# Mutants of an antibody Fv designed against an extradiol ring-cleavage dioxygenase

The starting design is an antibody Fv modelled against a largely helical surface of an extradiol ring-cleavage dioxygenase from Oceanospirillaceae. All structures and binding effects described here are computed rather than measured.

Target sequence: MKRDVIERVLWSLSIDRFSKVKFKENPNKFLMRFALEDADIEKILSFDVKALQEMGVNPMLTMGYWVEMSPDKSMRTYNQKLGSDGVHSASIKG

Starting design: VH: QVQLVQSGAEVKKPGASVKVSCKGSGYIIFFYNMHWVRQAPGQRLEWIGEIYAFLNYRKYNQKFKGRVTLTVDISASTAYMELSSLRSEDTAVYYCARDGPSDGQHEGFDIWGQGTLVTVSS VL: DVVMTQSPLSLPVTPGEPASISCRSSQSYDDEDGYTLFNWYLQKPGQSPQLLIYGISNRASGVPDRFSGSGSGTDFTLKISRVEAEDVGVYYCMQESPSTITFGQGTKVEIK

The two are predicted to dock like this:
């Protein structure tokens, strides 16, 4: 499933330093090695965490990706991107 | 400001265990990789392992596998390293270090704790 | 096991003079683009280590431009163009592999 490939990408970017370095160096080249459609690559590169979560991507992985790779890294901005009028948040599950 | 503050020096006997704490402030330690490194007197730095609590991920230097346990208490903002079956050669200063975020690049260990001396003597 | 060998182990310097530290790894972990996870750290007397150089040649934040790193494959070099009194301490190279992290023996730089 497309969700599973996206989750593998985000997992690698959270725990594999080599993947983090290659992604930061050339994110498009890194992502093209996966079975991703262009639309899904765009969701990742634009930090469209709402669209990713609507596809069923694990909120812990989208949050980890945001914290690791986004230019802002603030949880305020993250929550705003999830919904301008809602309180649905990607809370850390203990 | 980001800080890592470690627990105080410990004196242990061979065969005992030690648990060193590393309290983070100024950031949320749960979201960042934490490393543990030690330095025996007059010796090189030696990597012990890492923990990424957010994804429940741990990796250990094979030399210490089976003797070391890394944990994080989220509510206390504190990481722990427990080393069991202590030997005299485990006498060292133990450091925690954050794996730092950068402007899209991995910067290595950017923030270190002050170190904790663990002395193992009979 | 990966072995990191630094040279020299002791480096007395006169302030204002250049200094050069070599580090040789027993294994190369270069990627297809020649990149490797190779860092330099300085441990000043009585202090915790601090990052100087990451990714072979990138200066960490706040590190003066008199410090530069270079190398590839198994051979890496840290240079200090003009040593200052505040540069004394032990310099460690570090290489990250997929399974472990390894430091060199350290090079003690001290004022002559």

Binder residues carry the prefix H: (heavy chain) or L: (light chain), and target residues have none. Numbering is sequential along each chain.

Target R17 forms salt bridges with H:E50, H:D99 and L:E96, hydrogen-bonds to H:H35 and rests against L:L37. Heavy-chain residues H:F31, H:Y52, H:F54, H:L55 and H:Y57 cover a mostly nonpolar patch comprising W11, S14, I15, M60, L61, M63 and G64. In CDR-L1, L:D31 meets F18 and K22, L:Y35 lies on V21, and L:D33 pairs with K22 and K29 while sitting near the like-charged E25. Each mutant is built on and compared with the template, meaning the best design so far.

(1) Once L:E96Y is made, the binder is predicted to grip the target about as tightly as the template does. This CDR-L3 position trades its salt bridge with R17 for packing against the same residue. Elsewhere, L:D31 leaves F18 and L:D33 loses its salt bridge to K22. Aromatic rings often sit favorably against arginine, which may offset the lost charge. The starting design remains the template.

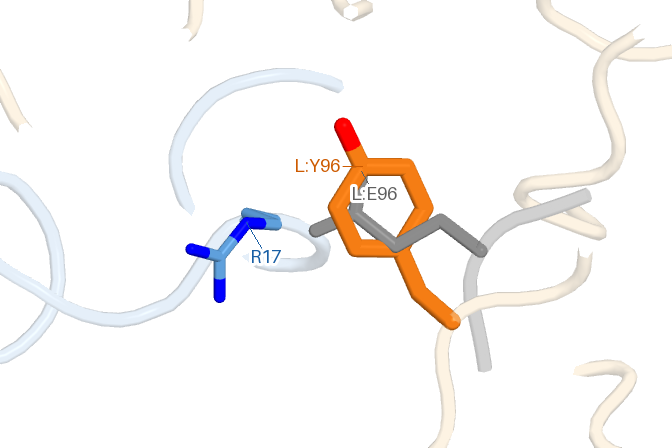
L:E96Y beside R17, with the old side chain in gray, the new one in orange and the target in blue. The close-ups each come from a single predicted structure, whose polar contacts are dashed; only those that persist from model to model count as bonds in the text.

(2) For H:F54L+H:Q105G, the computed verdict is a large gain. In CDR-H2, phenylalanine contacts M60, M63 and G64, whereas leucine keeps only M63 in this model. Position H:105 in CDR-H3 has no lasting target contact with either residue, and L:D31 stops packing against K22. These contacts do not explain the gain. An easier fit for leucine or greater loop freedom from glycine is possible, but neither mutation is tested alone. Both enter the template.

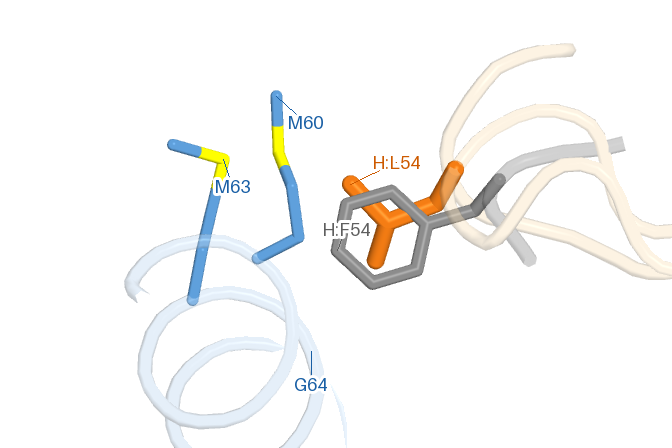
H:F54L with target residues M60, M63 and G64.

(3) H:H35K makes no appreciable difference to predicted complex formation. The CDR-H1 histidine hydrogen-bonds to R17, while lysine puts a positive charge beside it. R17 also loses its salt bridge with H:E50 and its packing against L:E96. The changes look unfavorable, so the contacts do not account for the tolerance, although the remaining acidic partners may cushion them. The template is unchanged.

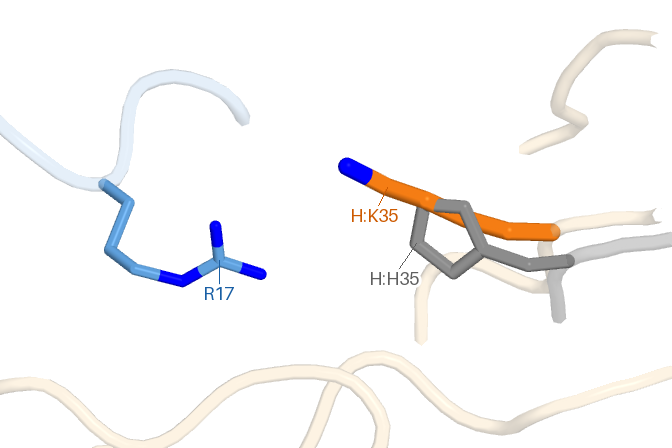
H:H35K with target residue R17.

(4) Should L:D33K be made, recognition of the target is expected to deteriorate. Aspartate in CDR-L1 forms a salt bridge with K22, which lysine only grazes, and the link between H:E50 and R17 also disappears. Reversing the charge removes the like-charge pairing with E25, but attraction to K22 appears to matter more. The template keeps L:D33.

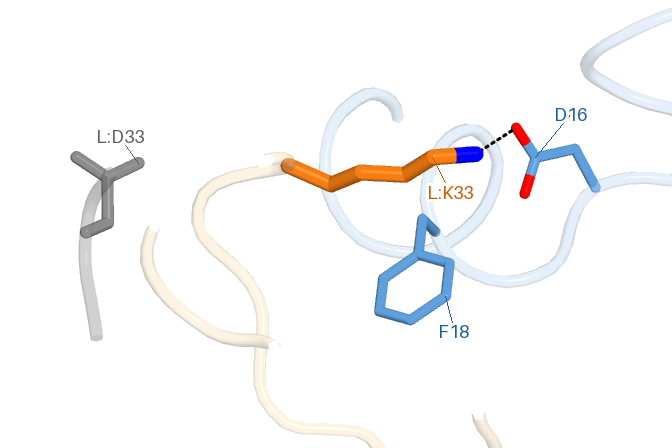
L:D33K with target residues D16 and F18, the old binder superimposed on the new pose.

(5) Once H:L55V is made, the modelled interaction with the target is undermined. Leucine in CDR-H2 lies against W11, M60 and L61. Valine keeps W11 and L61 and adds S14 but loses M60, while L:Y35 gains contact with F18. The shorter side chain probably cannot span this hydrophobic patch as well. The mutation is set aside.

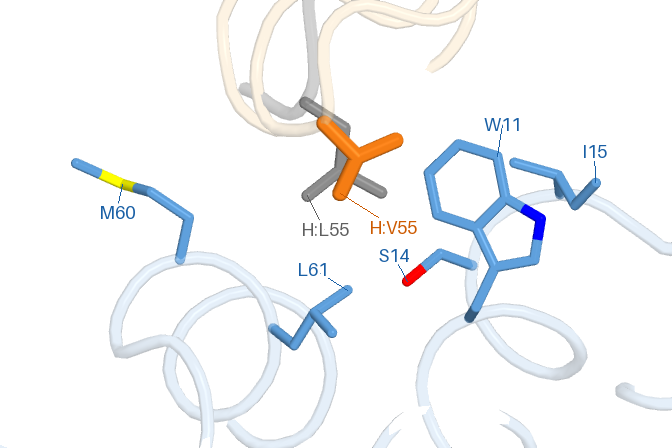
H:L55V among target residues W11, S14, I15, M60 and L61.

(6) Introducing L:L37E sharply lowers the binder's predicted affinity. The CDR-L1 leucine touches R17 and F18, whereas glutamate touches only R17 and forms no salt bridge with it. H:E50 loses its bridge to R17, and H:S102 its hydrogen bond to E68. L:D33 settles against K22, away from E25, and L:Y35 meets F18, without making up the loss. A likely cost is placing a charge near F18 in a region already rich in binder carboxylates. Leucine stays.

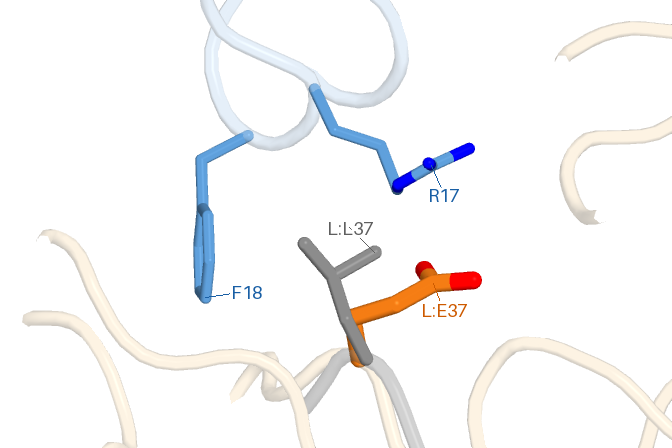
L:L37E with target residues R17 and F18.

(7) For H:H106A+L:E96G, the computed verdict is a loss. Both original side chains lie against R17, and the glutamate also pairs with its charge. Alanine in CDR-H3 makes no persistent contact, and glycine merely brushes F18. New contacts appear (H:E107 with V21, L:D33 with R33, L:P98 with F18) and L:D33 moves clear of E25, but H:S102 loses its hydrogen bond to E68. Uncovering R17 plausibly causes the loss, though the share of each mutation is unknown. Neither is retained.

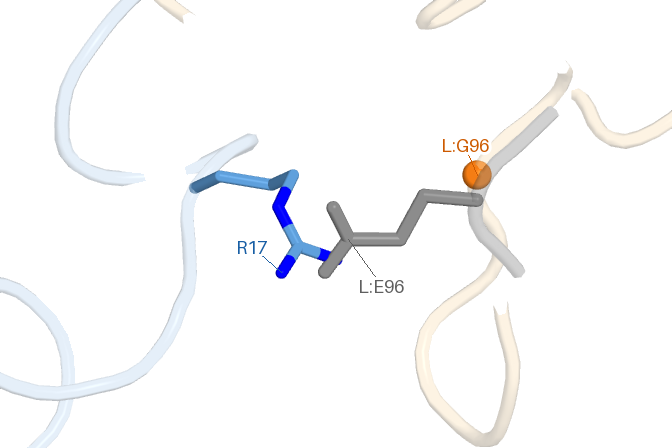
L:E96G with target residue R17.

(8) The predicted consequence of H:H106Y for complex formation is a gain. Tyrosine rests against R17 as histidine does, and nearby H:D103 acquires a backbone hydrogen bond to K24. The larger ring may cover the arginine more fully or help position CDR-H3. This mutant becomes the template.

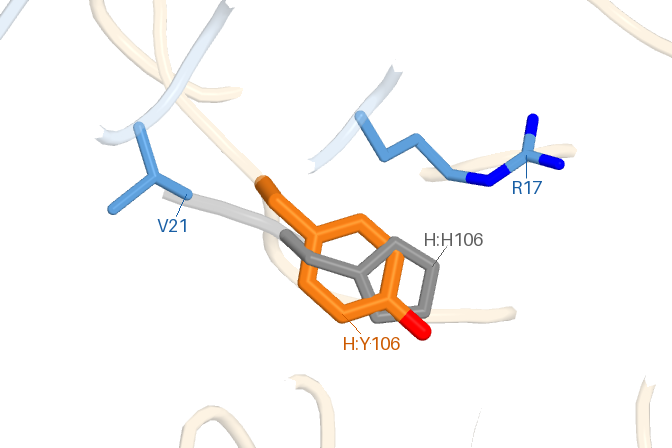
H:H106Y with target residues R17 and V21.

(9) Should L:Y29L be made, recognition of the target is predicted to improve. Neither residue at this CDR-L1 position stays in contact with the target, so the effect is presumably indirect, perhaps through the shape of the loop. L:D33 now packs against K22, forms a salt bridge with R33 and no longer sits near E25. H:Y106 reaches V21, while H:D103 gives up its hydrogen bond to K24. The mutation is carried forward.

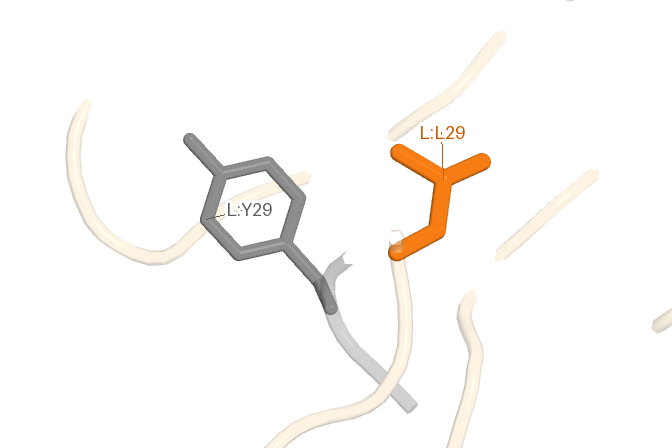
L:Y29L, with no target residue near enough to be drawn.

(10) Once L:S97T is made, the computed interaction is preserved at about the template's level. Serine and threonine in CDR-L3 both make only glancing contact with F18, and elsewhere H:L54 loses contact with M63. The added methyl group seems to find little to engage at this edge of the interface. The template keeps serine.

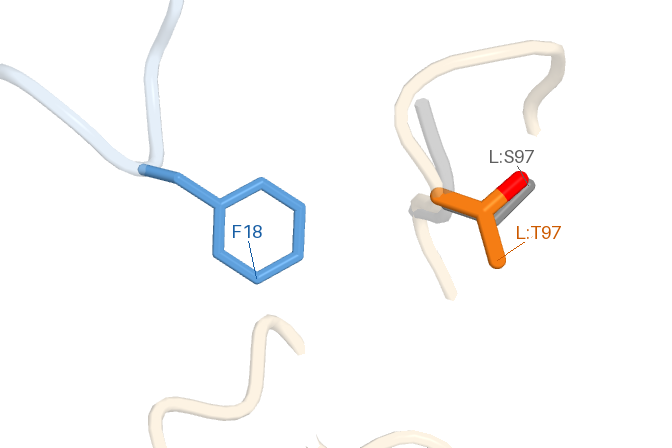
L:S97T with target residue F18.

(11) Introducing L:E96D leaves predicted affinity essentially unchanged. Aspartate maintains both the packing and the salt bridge with R17 despite its shorter reach. Together with the tyrosine of mutant 1, this suggests that the position accepts different side chains that stay against the arginine. The mutation is not adopted.

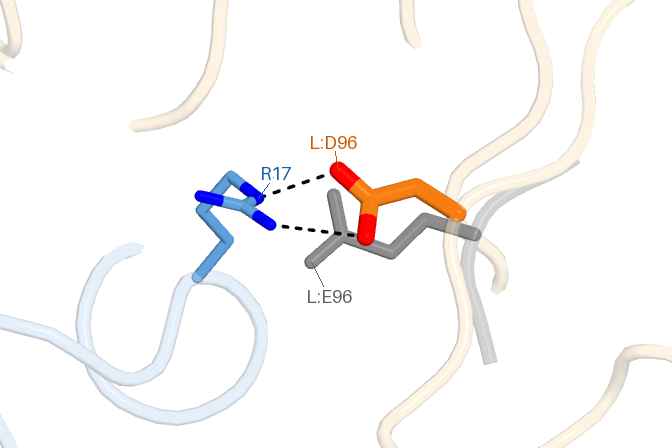
L:E96D with target residue R17.

(12) Once H:E50Y is made, the binder is expected to grip the target more loosely than the template does. The CDR-H2 glutamate forms a salt bridge with R17, whereas tyrosine only skims I15. The template's bridge from H:D103 to K73 is also lost. Because mutant 3 loses the H:E50 bridge without an evident penalty, the bulk of the ring may matter alongside the missing charge. Glutamate is retained.

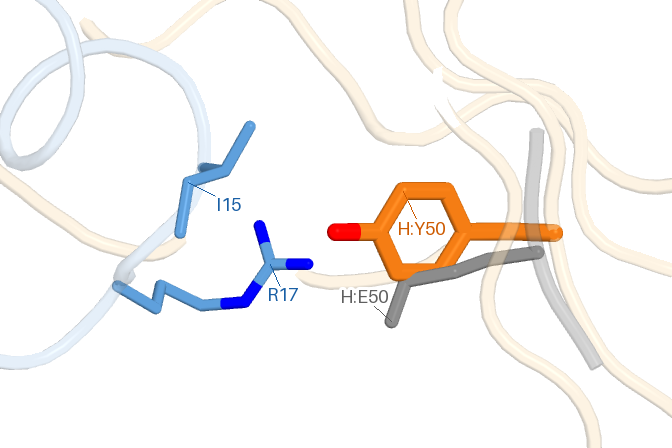
H:E50Y with target residues I15 and R17.

(13) For L:D31W, the computed verdict is neutral. Tryptophan keeps the contact with F18 but gives up the salt bridge to K22, which neighboring L:E32 takes over. Contacts of H:L54 with M63 and of L:Y35 with F18 lapse. The handover within CDR-L1 may explain the tolerance, since K22 gains a replacement acidic partner. The template stands.

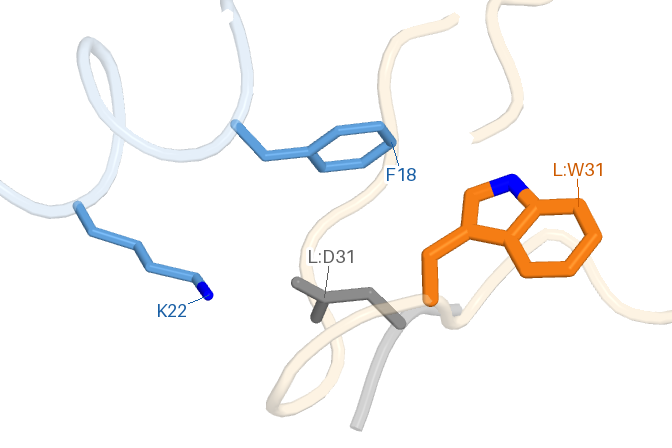
L:D31W with target residues F18 and K22.

(14) H:L55I has little consequence for modelled complex formation. Isoleucine preserves leucine's contacts with W11 and M60 and loses the one with L61. Valine in mutant 5 keeps L61, loses M60 and fares worse, which suggests that reaching M60 is the more useful role for an aliphatic side chain here. Leucine remains in the template.

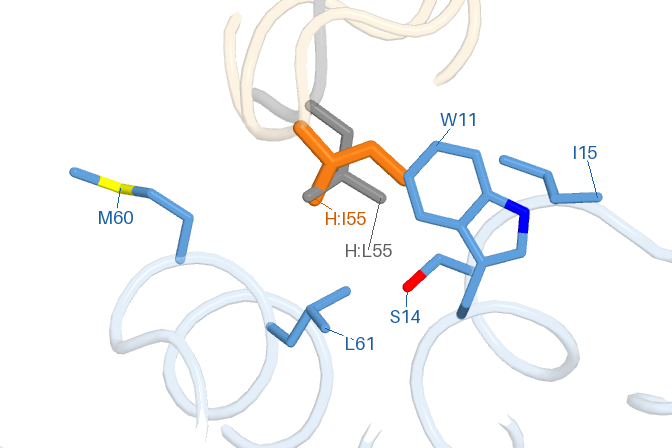
H:L55I among target residues W11, S14, I15, M60 and L61.

(15) Should L:S97V be made, recognition of the target is expected to continue largely unaltered. Valine, like serine, only grazes F18. With threonine also tolerated, neither the hydroxyl group nor a little extra bulk appears to matter at this position. The template again keeps serine.

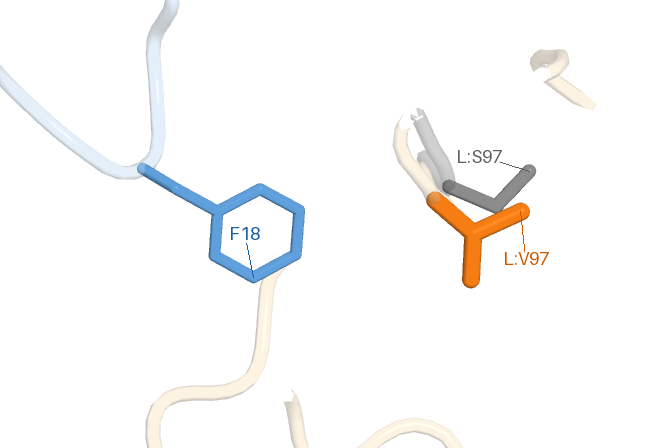
L:S97V with target residue F18.

(16) Once H:F31S is made, the predicted interaction with the target is weakened. The CDR-H1 phenylalanine spans M63, V67 and M75, while serine reaches only V67. A small polar side chain probably leaves too much of this nonpolar surface uncovered, and a new contact between H:Y52 and I15 does not compensate. The mutation is dropped.

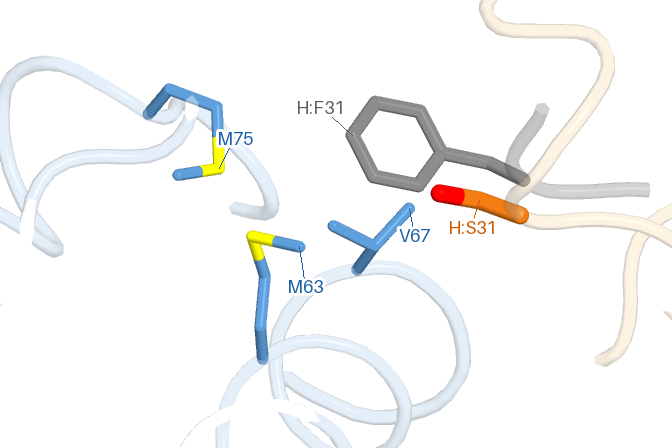
H:F31S with target residues M63, V67 and M75.

(17) Introducing H:D103E keeps computed affinity near that of the template. Aspartate in CDR-H3 forms a salt bridge with K73, whereas the longer glutamate loses it and only brushes K24. The bridge therefore seems to contribute little, as is common for ion pairs open to solvent. The template is unchanged.

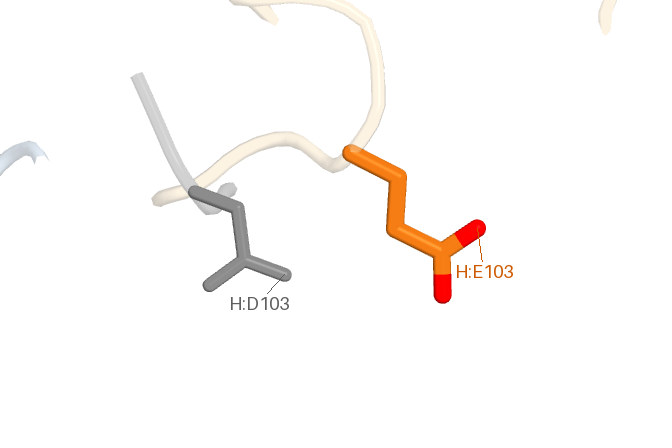
H:D103E, with the old binder superimposed on the new pose and no target residue near enough to be drawn.

(18) Once H:L55W+L:E32Q is made, the binder is predicted to grip the target far more loosely than the template does. Tryptophan keeps leucine's contacts with W11, M60 and L61 and adds S14, I15 and G64. However, H:Y52 leaves S14, H:L54 leaves M63, and H:D103 loses its bridge to K73. Neither residue at L:32 has a lasting target contact. The large ring may displace its CDR-H2 neighbors, and glutamine removes a negative charge from the loop facing K22, but the two effects cannot be separated. Neither mutation is kept.

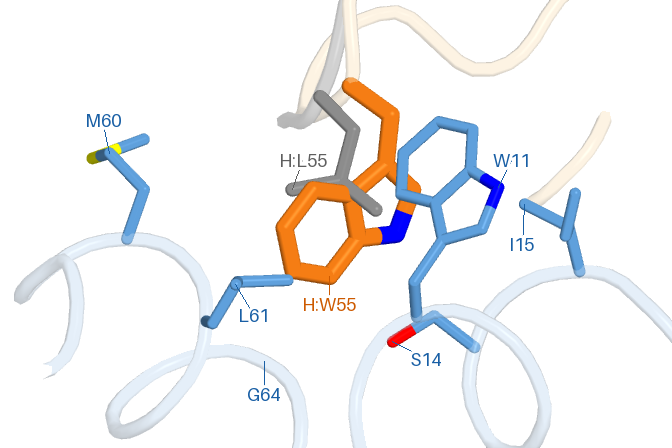
H:L55W among target residues W11, S14, I15, M60, L61 and G64.

The best design overall is mutant 9, which carries H:F54L+H:Q105G+H:H106Y+L:Y29L. It is predicted to bind far better than the starting design, and its interface is modelled with confidence.

Final design: VH: QVQLVQSGAEVKKPGASVKVSCKGSGYIIFFYNMHWVRQAPGQRLEWIGEIYALLNYRKYNQKFKGRVTLTVDISASTAYMELSSLRSEDTAVYYCARDGPSDGGYEGFDIWGQGTLVTVSS VL: DVVMTQSPLSLPVTPGEPASISCRSSQSLDDEDGYTLFNWYLQKPGQSPQLLIYGISNRASGVPDRFSGSGSGTDFTLKISRVEAEDVGVYYCMQESPSTITFGQGTKVEIK

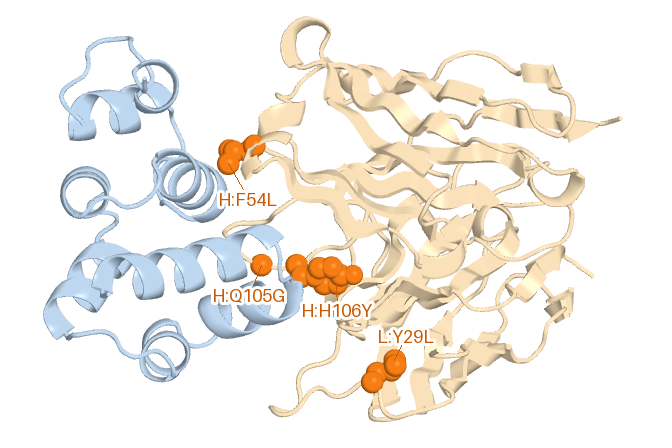
The final complex, with the target in pale blue, the binder in pale orange and the side chains that differ from the start as orange spheres.

The predictions favor a binder that surrounds R17 with both charge and packing. H:E50, H:D99 and L:E96 supply the acidic partners, tyrosine at H:106 covers R17 and V21, and leucine at L:37 lies against R17 and F18. On the nonpolar patch, they favor a large hydrophobic residue such as phenylalanine at H:31, and leucine or isoleucine at H:55 to reach W11 and M60. In CDR-L1, they favor an acid at L:33 facing K22 and R33, and leucine over tyrosine at the noncontacting L:29. Leucine at H:54 and glycine at H:105 are supported only as a pair. Positions H:35, H:103, L:31, L:96 and L:97 tolerate the single mutations tried, without a gain.

The predictions disfavor glutamate at L:37, a positive charge at L:33, tyrosine at H:50, smaller side chains at H:31 or H:55, and truncating H:106 and L:96 together. Tryptophan at H:55 is also disfavored, at least in combination with L:E32Q, even though it touches more of the target than leucine does.